The target was a DUF433 domain-containing protein from the archaeal order Halobacteriales. Its site was a largely helical surface, with a tyrosine, a threonine and a histidine spaced along one helix among charged residues.

Target sequence: MAQRTARIVTDEAVMGGEPRIEGHRISVRQVADWVEKGDLSAKTVADRYDLDIADVYRALTYYHEHPGEMAEVRRRRAEREARARKRAAVTPEDFENASSSEIDEPE

Starting nanobody (VHH): QVQLVESGGGLVQPGGRLRLSCAASGFSVSKALMQWYRQSPGTERELVAAIQRKRGRKDYGDSVKGRFTISRDNAKTTVYLEMNSLKPEDTATYYCSAIVSGVIYWGRGTQVTVSS

Folding the sequences together gives this model.
């Protein structure tokens, strides 16, 4: 019986409803980006974010098993970012000094 | 095009050993994330082992670490799972999977039964 297998859950109140690793604020999309685009090993991700290694592989598997859902997640995220760019563009002071438009990156 | 065929399952006594094979076609196993999962009736699939495409780093689920070994043979386009010190709780259908160019593929599975 696989009692330690991580579950992938959704909750509209957490990370905009993105699929995530149960018990963590780490989304399936983030894991896929780190491992597949960022060239981090699964072990590095597990160690850095205090995950069981199985959580990382389950998230990768989920990502590729649900391409439609994951495309929707990325589409909604891109829409939020485009909206944020429009709000920044309405603030003229930000355009006079592009280096002053620092955006907090989640860690 | 992409095909994964598992073999090597069977009935074995506790403490025994088996070697599973996953014959792959349609892609290079060195360019894919290759995984073994297992599933018992009424449970979710559980990670057993994985070997990554880049440096071939290997990772194992906690329940099998130290007893199972994943490996690959690029020339034979085959991934293996060597299972030692088998226990009744290892009884499951074992599935090979490949993530290749953003698409996941699954084999049909091979049954392993560990029973006295």
């Amino acid at each position: 019986m696989a009692q330690r297998t991580a579950r992938i859950v959704t909750d509209e109140a957490v990370m905009g409803g993105e699929p995530r690793i149960e018990g963590h604020r780490i989304s399936v999309r983030q894991v896929a980006d780190w491992v597949e685009k960022g060239d981090l090993s699964a072990k590095t991700v597990a160690d850095r974010y205090d995950l069981d290694i199985a959580d990382v592989y389950r998230a990768l598997t989920y990502y590729h098993e649900h391409p439609g859902e994951m495309a929707e997640v990325r589409r909604r995220r891109a829409e939020r970012e485009a909206r944020a760019r429009k709000r920044a563009a309405v603030t003229p002071e930000d355009f006079e000094n592009a280096s002053s438009s620092e955006i907090d990156e989640p860690e | 095009q992409v095909q994964l065929v598992e073999s090597g399952g069977g009935l074995v006594q506790p403490g025994g050993r088996l070697r599973l094979s996953c014959a792959a076609s349609g892609f290079s196993v060195s360019k894919a994330l290759m995984q073994w999962y297992r599933q018992s009736p009424g449970t979710e699939r559980e990670l057993v082992a994985a070997i990554q495409r880049k440096r071939g780093r290997k990772d194992y689920g906690d329940s099998v670490k130290g007893r199972f070994t994943i490996s690959r043979d690029n020339a034979k386009t085959t991934v293996y799972l060597e299972m030692n010190s088998l226990k009744p709780e290892d009884t499951a259908t074992y599935y090979c999977s490949a993530i290749v160019s953003g698409v996941i593929y699954w084999g049909r599975g091979t049954q392993v039964t560990v029973s006295s």

All structures and outcomes were computed, not measured, with effects judged by comparing the scores of predicted interfaces. Numbering is sequential along each chain and follows no antibody scheme.

In the starting model, binder L33, L47, A50 and D59 surrounded target Y57, while binder Q35 and Y37 hydrogen-bonded to target T61. The binder's CDR3 met target H64 through I99, G102 and I104, and its framework residues R45 and W106 engaged target E65.

Trial 1 introduced I99F, which was far inferior to the starting design by the score. In CDR3, I99 had rested against target H64, but with phenylalanine the binder could not be placed reliably. The rigid ring may have been too large for the space beside the histidine.

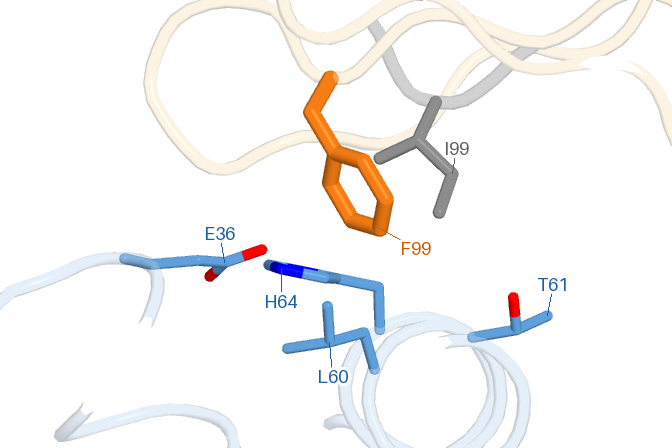
I99F near target L60, T61 and H64, with the old side chain in gray, the new one in orange and target residues in blue. Only one of the repeated predictions is pictured each time, with dashes for its possible hydrogen bonds; the description keeps to bonds found in a majority of the models.

In trial 2, I104L underperformed the starting design in silico. Leucine at this CDR3 position touched target T61, H64 and E65, as isoleucine had, but binder Y37 lost its hydrogen bond to the backbone of target Y57. Moving the side chain's branch point may have shifted how the binder sat on the helix.

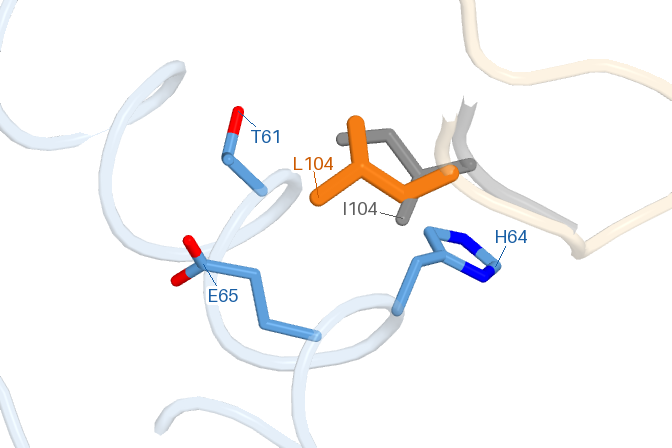
I104L beside target T61, H64 and E65.

Trial 3 made R57N, and predicted binding was improved. Both side chains at this CDR2 position only grazed target S41, so the contacts did not explain the gain. Removing a positive charge in the vicinity of target K43 was one possible cause. The R57N variant became the current lead.

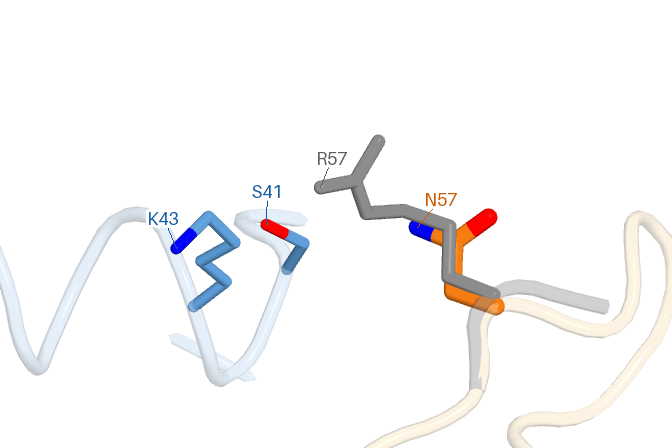
Binder R57N with target S41 and K43.

With A50V in trial 4, predicted binding was reduced relative to the current lead. Valine, like alanine, lay against target Y57 from CDR2, while binder Q52 exchanged a hydrogen bond to the backbone of target A42 for one to Y57. The added methyl groups probably crowded the tyrosine and rearranged its neighbours.

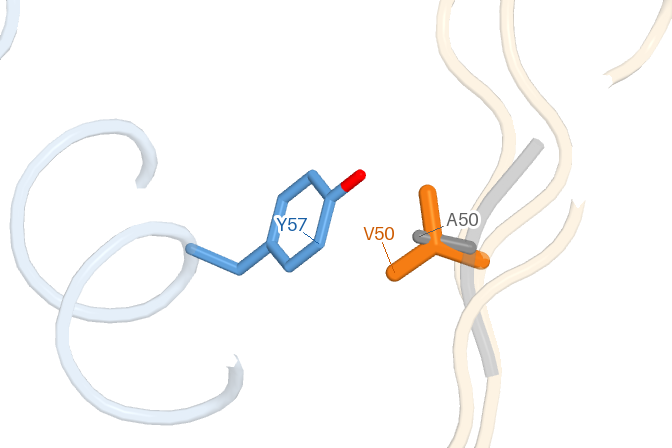
A50V next to target Y57.

Q35R, in trial 5, underperformed by a wide margin in silico. The CDR1 glutamine had hydrogen-bonded to target T61, whereas the arginine variant yielded no trustworthy complex. A longer, charged side chain was presumably hard to bury against a small neutral hydroxyl.

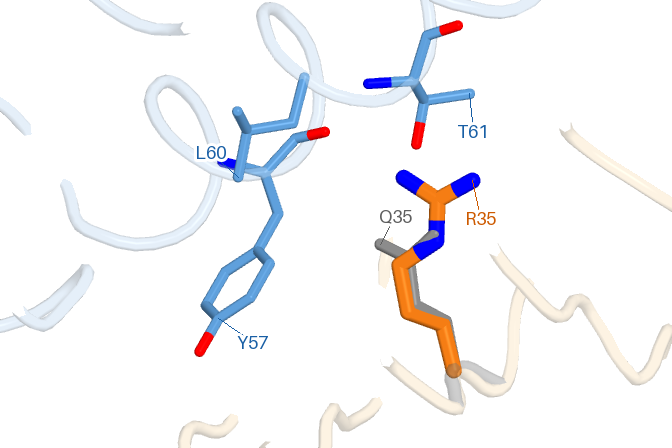
Q35R laid onto the earlier design's pose, with target Y57, L60 and T61.

Trial 6 tested I104K, and predicted binding was greatly reduced. The isoleucine had covered target T61, H64 and E65, and with lysine the binding geometry became uncertain. Although lysine could in principle pair with E65, the result suggested that compact nonpolar packing mattered more here.

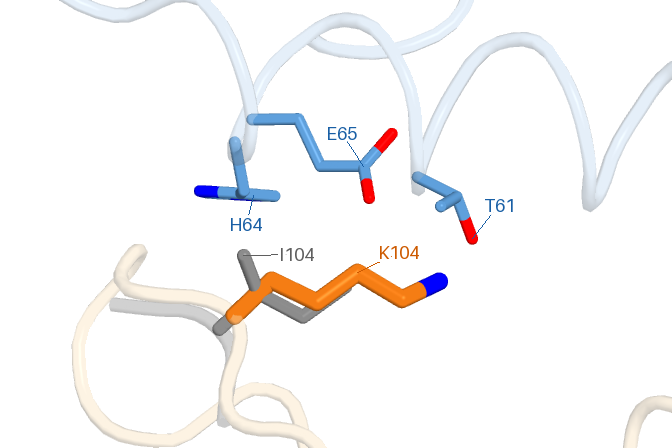
I104K superimposed on the earlier pose, beside target T61, H64 and E65.

In trial 7, L33G was far inferior by the score. This CDR1 leucine had leaned on target Y57, and without it no dependable arrangement of the chains emerged. Glycine offers no side chain to cover an aromatic ring and also loosens the backbone, and either effect could have contributed.

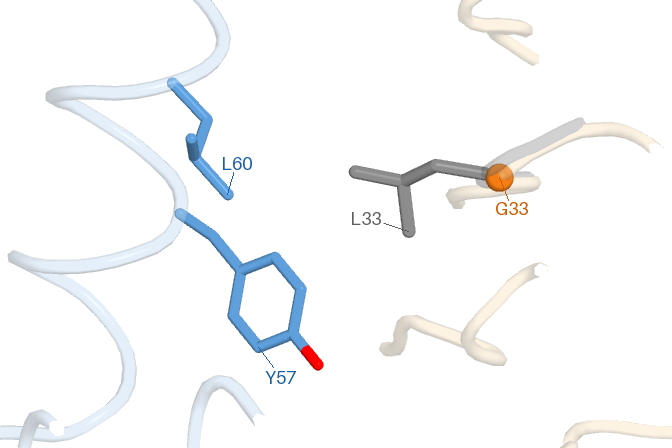
L33G overlaid on the earlier pose, near target Y57 and L60.

Trial 8 introduced V29I, which left predicted binding essentially unchanged and was not retained. Neither residue at this CDR1 position made persistent contact with the target. Binder Q52 again lost its hydrogen bond to the backbone of target A42, suggesting that this bond alone counted for little.

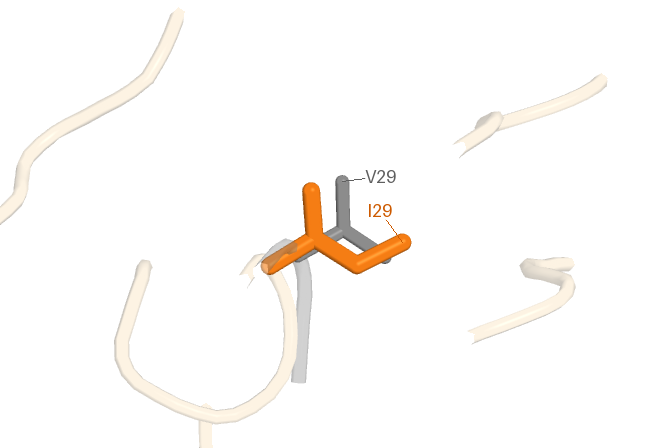
V29I, with no target residue near enough to be drawn.

D59E, in trial 9, strongly underperformed the current lead in silico. The CDR2 aspartate had packed against target I53 and Y57 and hydrogen-bonded to Y57. Glutamate kept the packing but not the hydrogen bond, and the bond from binder Q52 to target A42 also disappeared. Because charge was conserved and the latter loss had been tolerated in trial 8, the likeliest cause was that the extra methylene carried the carboxylate out of line with the tyrosine hydroxyl.

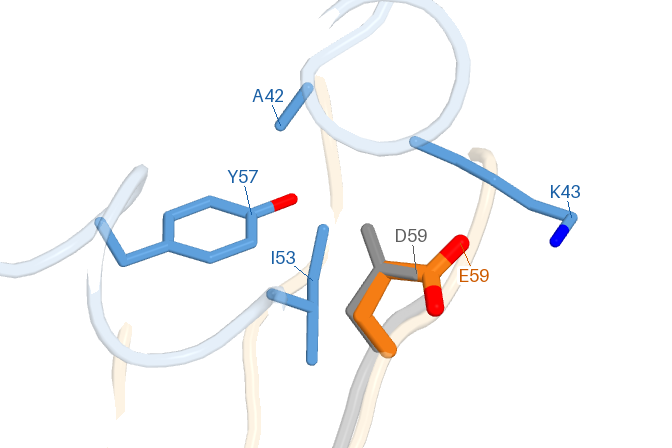
D59E among target A42, K43, I53 and Y57.

Trial 10 made I99T, and predicted binding was sharply reduced. Where isoleucine had contacted target H64, threonine left the complex poorly defined. Threonine is also β-branched but is smaller and polar, so this result and that of I99F pointed to a need for a nonpolar side chain of intermediate size.

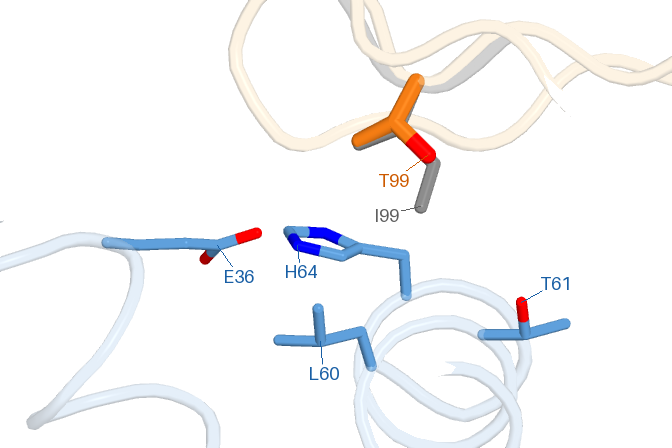
I99T laid onto the earlier pose, with target L60, T61 and H64.

In trial 11, Q35W was markedly inferior by the score. Tryptophan packed against target Y57 in place of the hydrogen bond to T61. Binder Y37 and L47 gained packing with target T61 and I53, respectively, while binder I104 lost contact with target E65 and binder Q52 lost its bond to target A42. The new packing apparently could not replace a well-fitted neutral partner for T61, in keeping with Q35R.

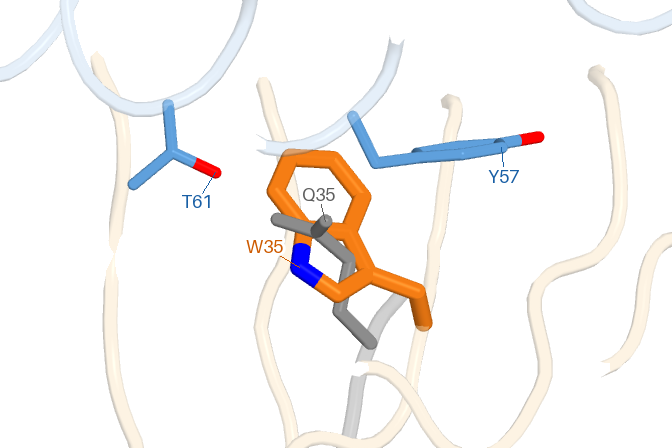
Q35W beside target Y57 and T61.

Trial 12 tested A50W, which underperformed severely in silico. Alanine had fitted against target Y57, but the tryptophan variant could not be positioned with any certainty. Together with the milder loss from valine, this implied that position 50 had little room beyond a methyl group.

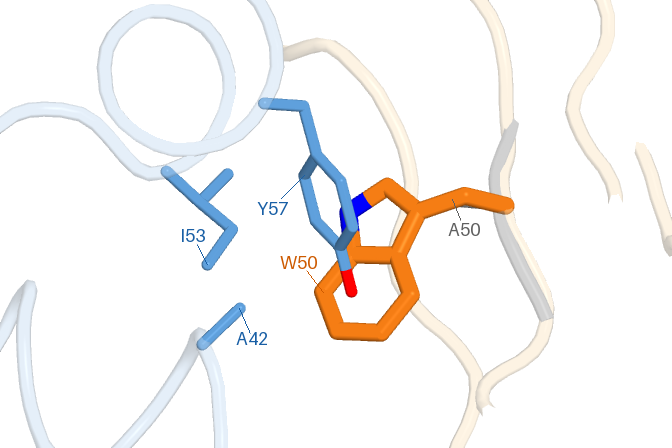
A50W superimposed on the earlier pose, near target A42, I53 and Y57.

With D59R in trial 13, predicted binding was greatly reduced. The aspartate's contacts with target I53 and Y57 gave way to an unreliable model. Arginine is long and a poor hydrogen-bond acceptor, and it may also have been repelled by nearby target K43.

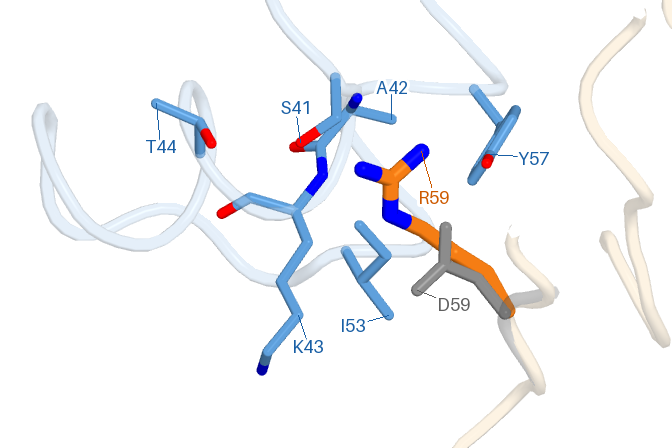
D59R overlaid on the earlier pose, with target A42, K43, I53 and Y57.

D59M, in trial 14, was far inferior by the score. Methionine might have preserved the aspartate's packing with target I53 and Y57, yet no credible binding mode was obtained. Acidic, basic and nonpolar replacements had all fared badly, suggesting that both the short reach and the hydrogen bonding of aspartate mattered.

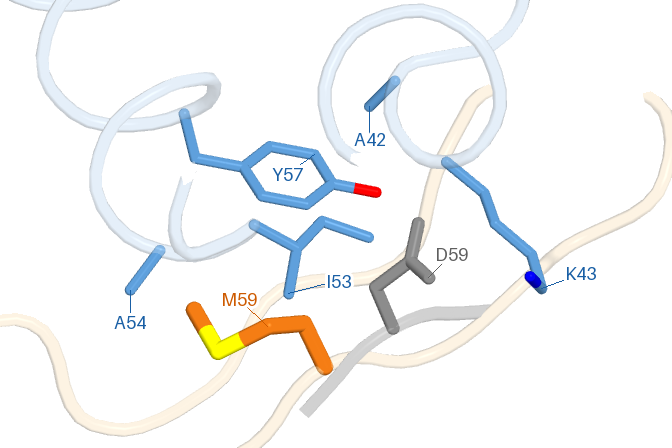
D59M among target K43, I53, A54 and Y57.

Trial 15 applied I99F to the current lead, which now carried R57N, and the variant underperformed heavily in silico. As in trial 1, replacing the isoleucine that met target H64 left the binder's placement unresolved. The CDR2 edit had evidently not made a ring easier to accommodate in CDR3.

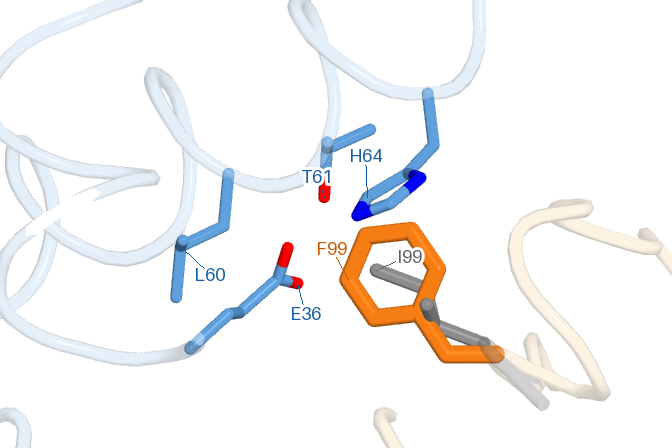
I99F laid onto the earlier pose, beside target L60, T61 and H64.

In trial 16, Q52E outperformed the current lead in silico and was retained. Glutamate at this CDR2 position kept the glutamine's hydrogen bond to the backbone of target A42 and added packing against target S41 and Y57. The gain may have come from fuller enclosure of the tyrosine by a side chain of similar size, and from a negative charge suited to the region around target K43.

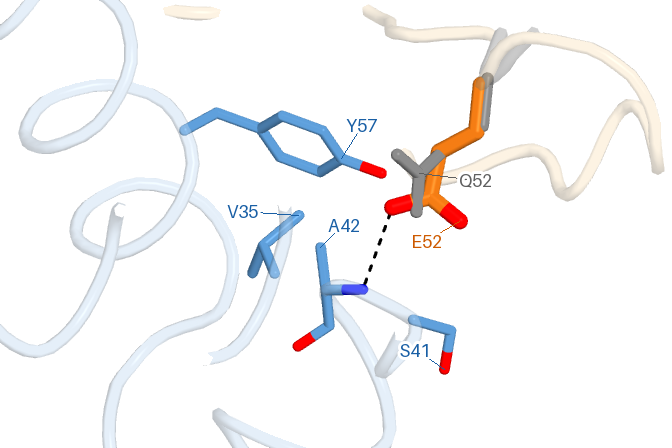
Binder Q52E with target V35, S41, A42 and Y57.

The best design overall was R57N+Q52E, which was superior to the starting nanobody by the score and had a confidently predicted interface. Relative to the start, its model also showed a salt bridge from binder D59 to target K43, and packing of binder E44 against target T5 and A6 and of binder I99 against target L60. These additions could not be assigned to either edit alone.

Final sequence: QVQLVESGGGLVQPGGRLRLSCAASGFSVSKALMQWYRQSPGTERELVAAIERKRGNKDYGDSVKGRFTISRDNAKTTVYLEMNSLKPEDTATYYCSAIVSGVIYWGRGTQVTVSS

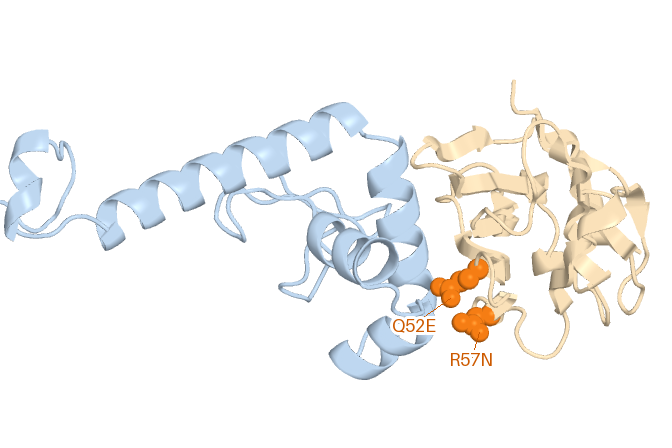
The whole final complex, with the target in pale blue, the binder in pale orange and the side chains changed by R57N+Q52E as orange spheres.

Overall, the predictions favored a binder fitted closely to target Y57, T61 and H64. Around Y57, they preferred a nonpolar leucine at binder position 33, a small alanine at 50 and a short, hydrogen-bonding aspartate at 59. Toward T61 and H64, they preferred a neutral glutamine at binder position 35 and isoleucines at 99 and 104. Binder framework residues Y37, R45, L47 and W106 also carried the modelled interface, although they were never varied. Near target S41 to K43, the predictions favored a less positive CDR2, with glutamate at 52 and asparagine at 57. They disfavored added bulk at binder positions 35, 50 and 99, loss of nonpolar surface at 33 and 99, positive charge at 35, 59 and 104, and even the conservative edits D59E and I104L.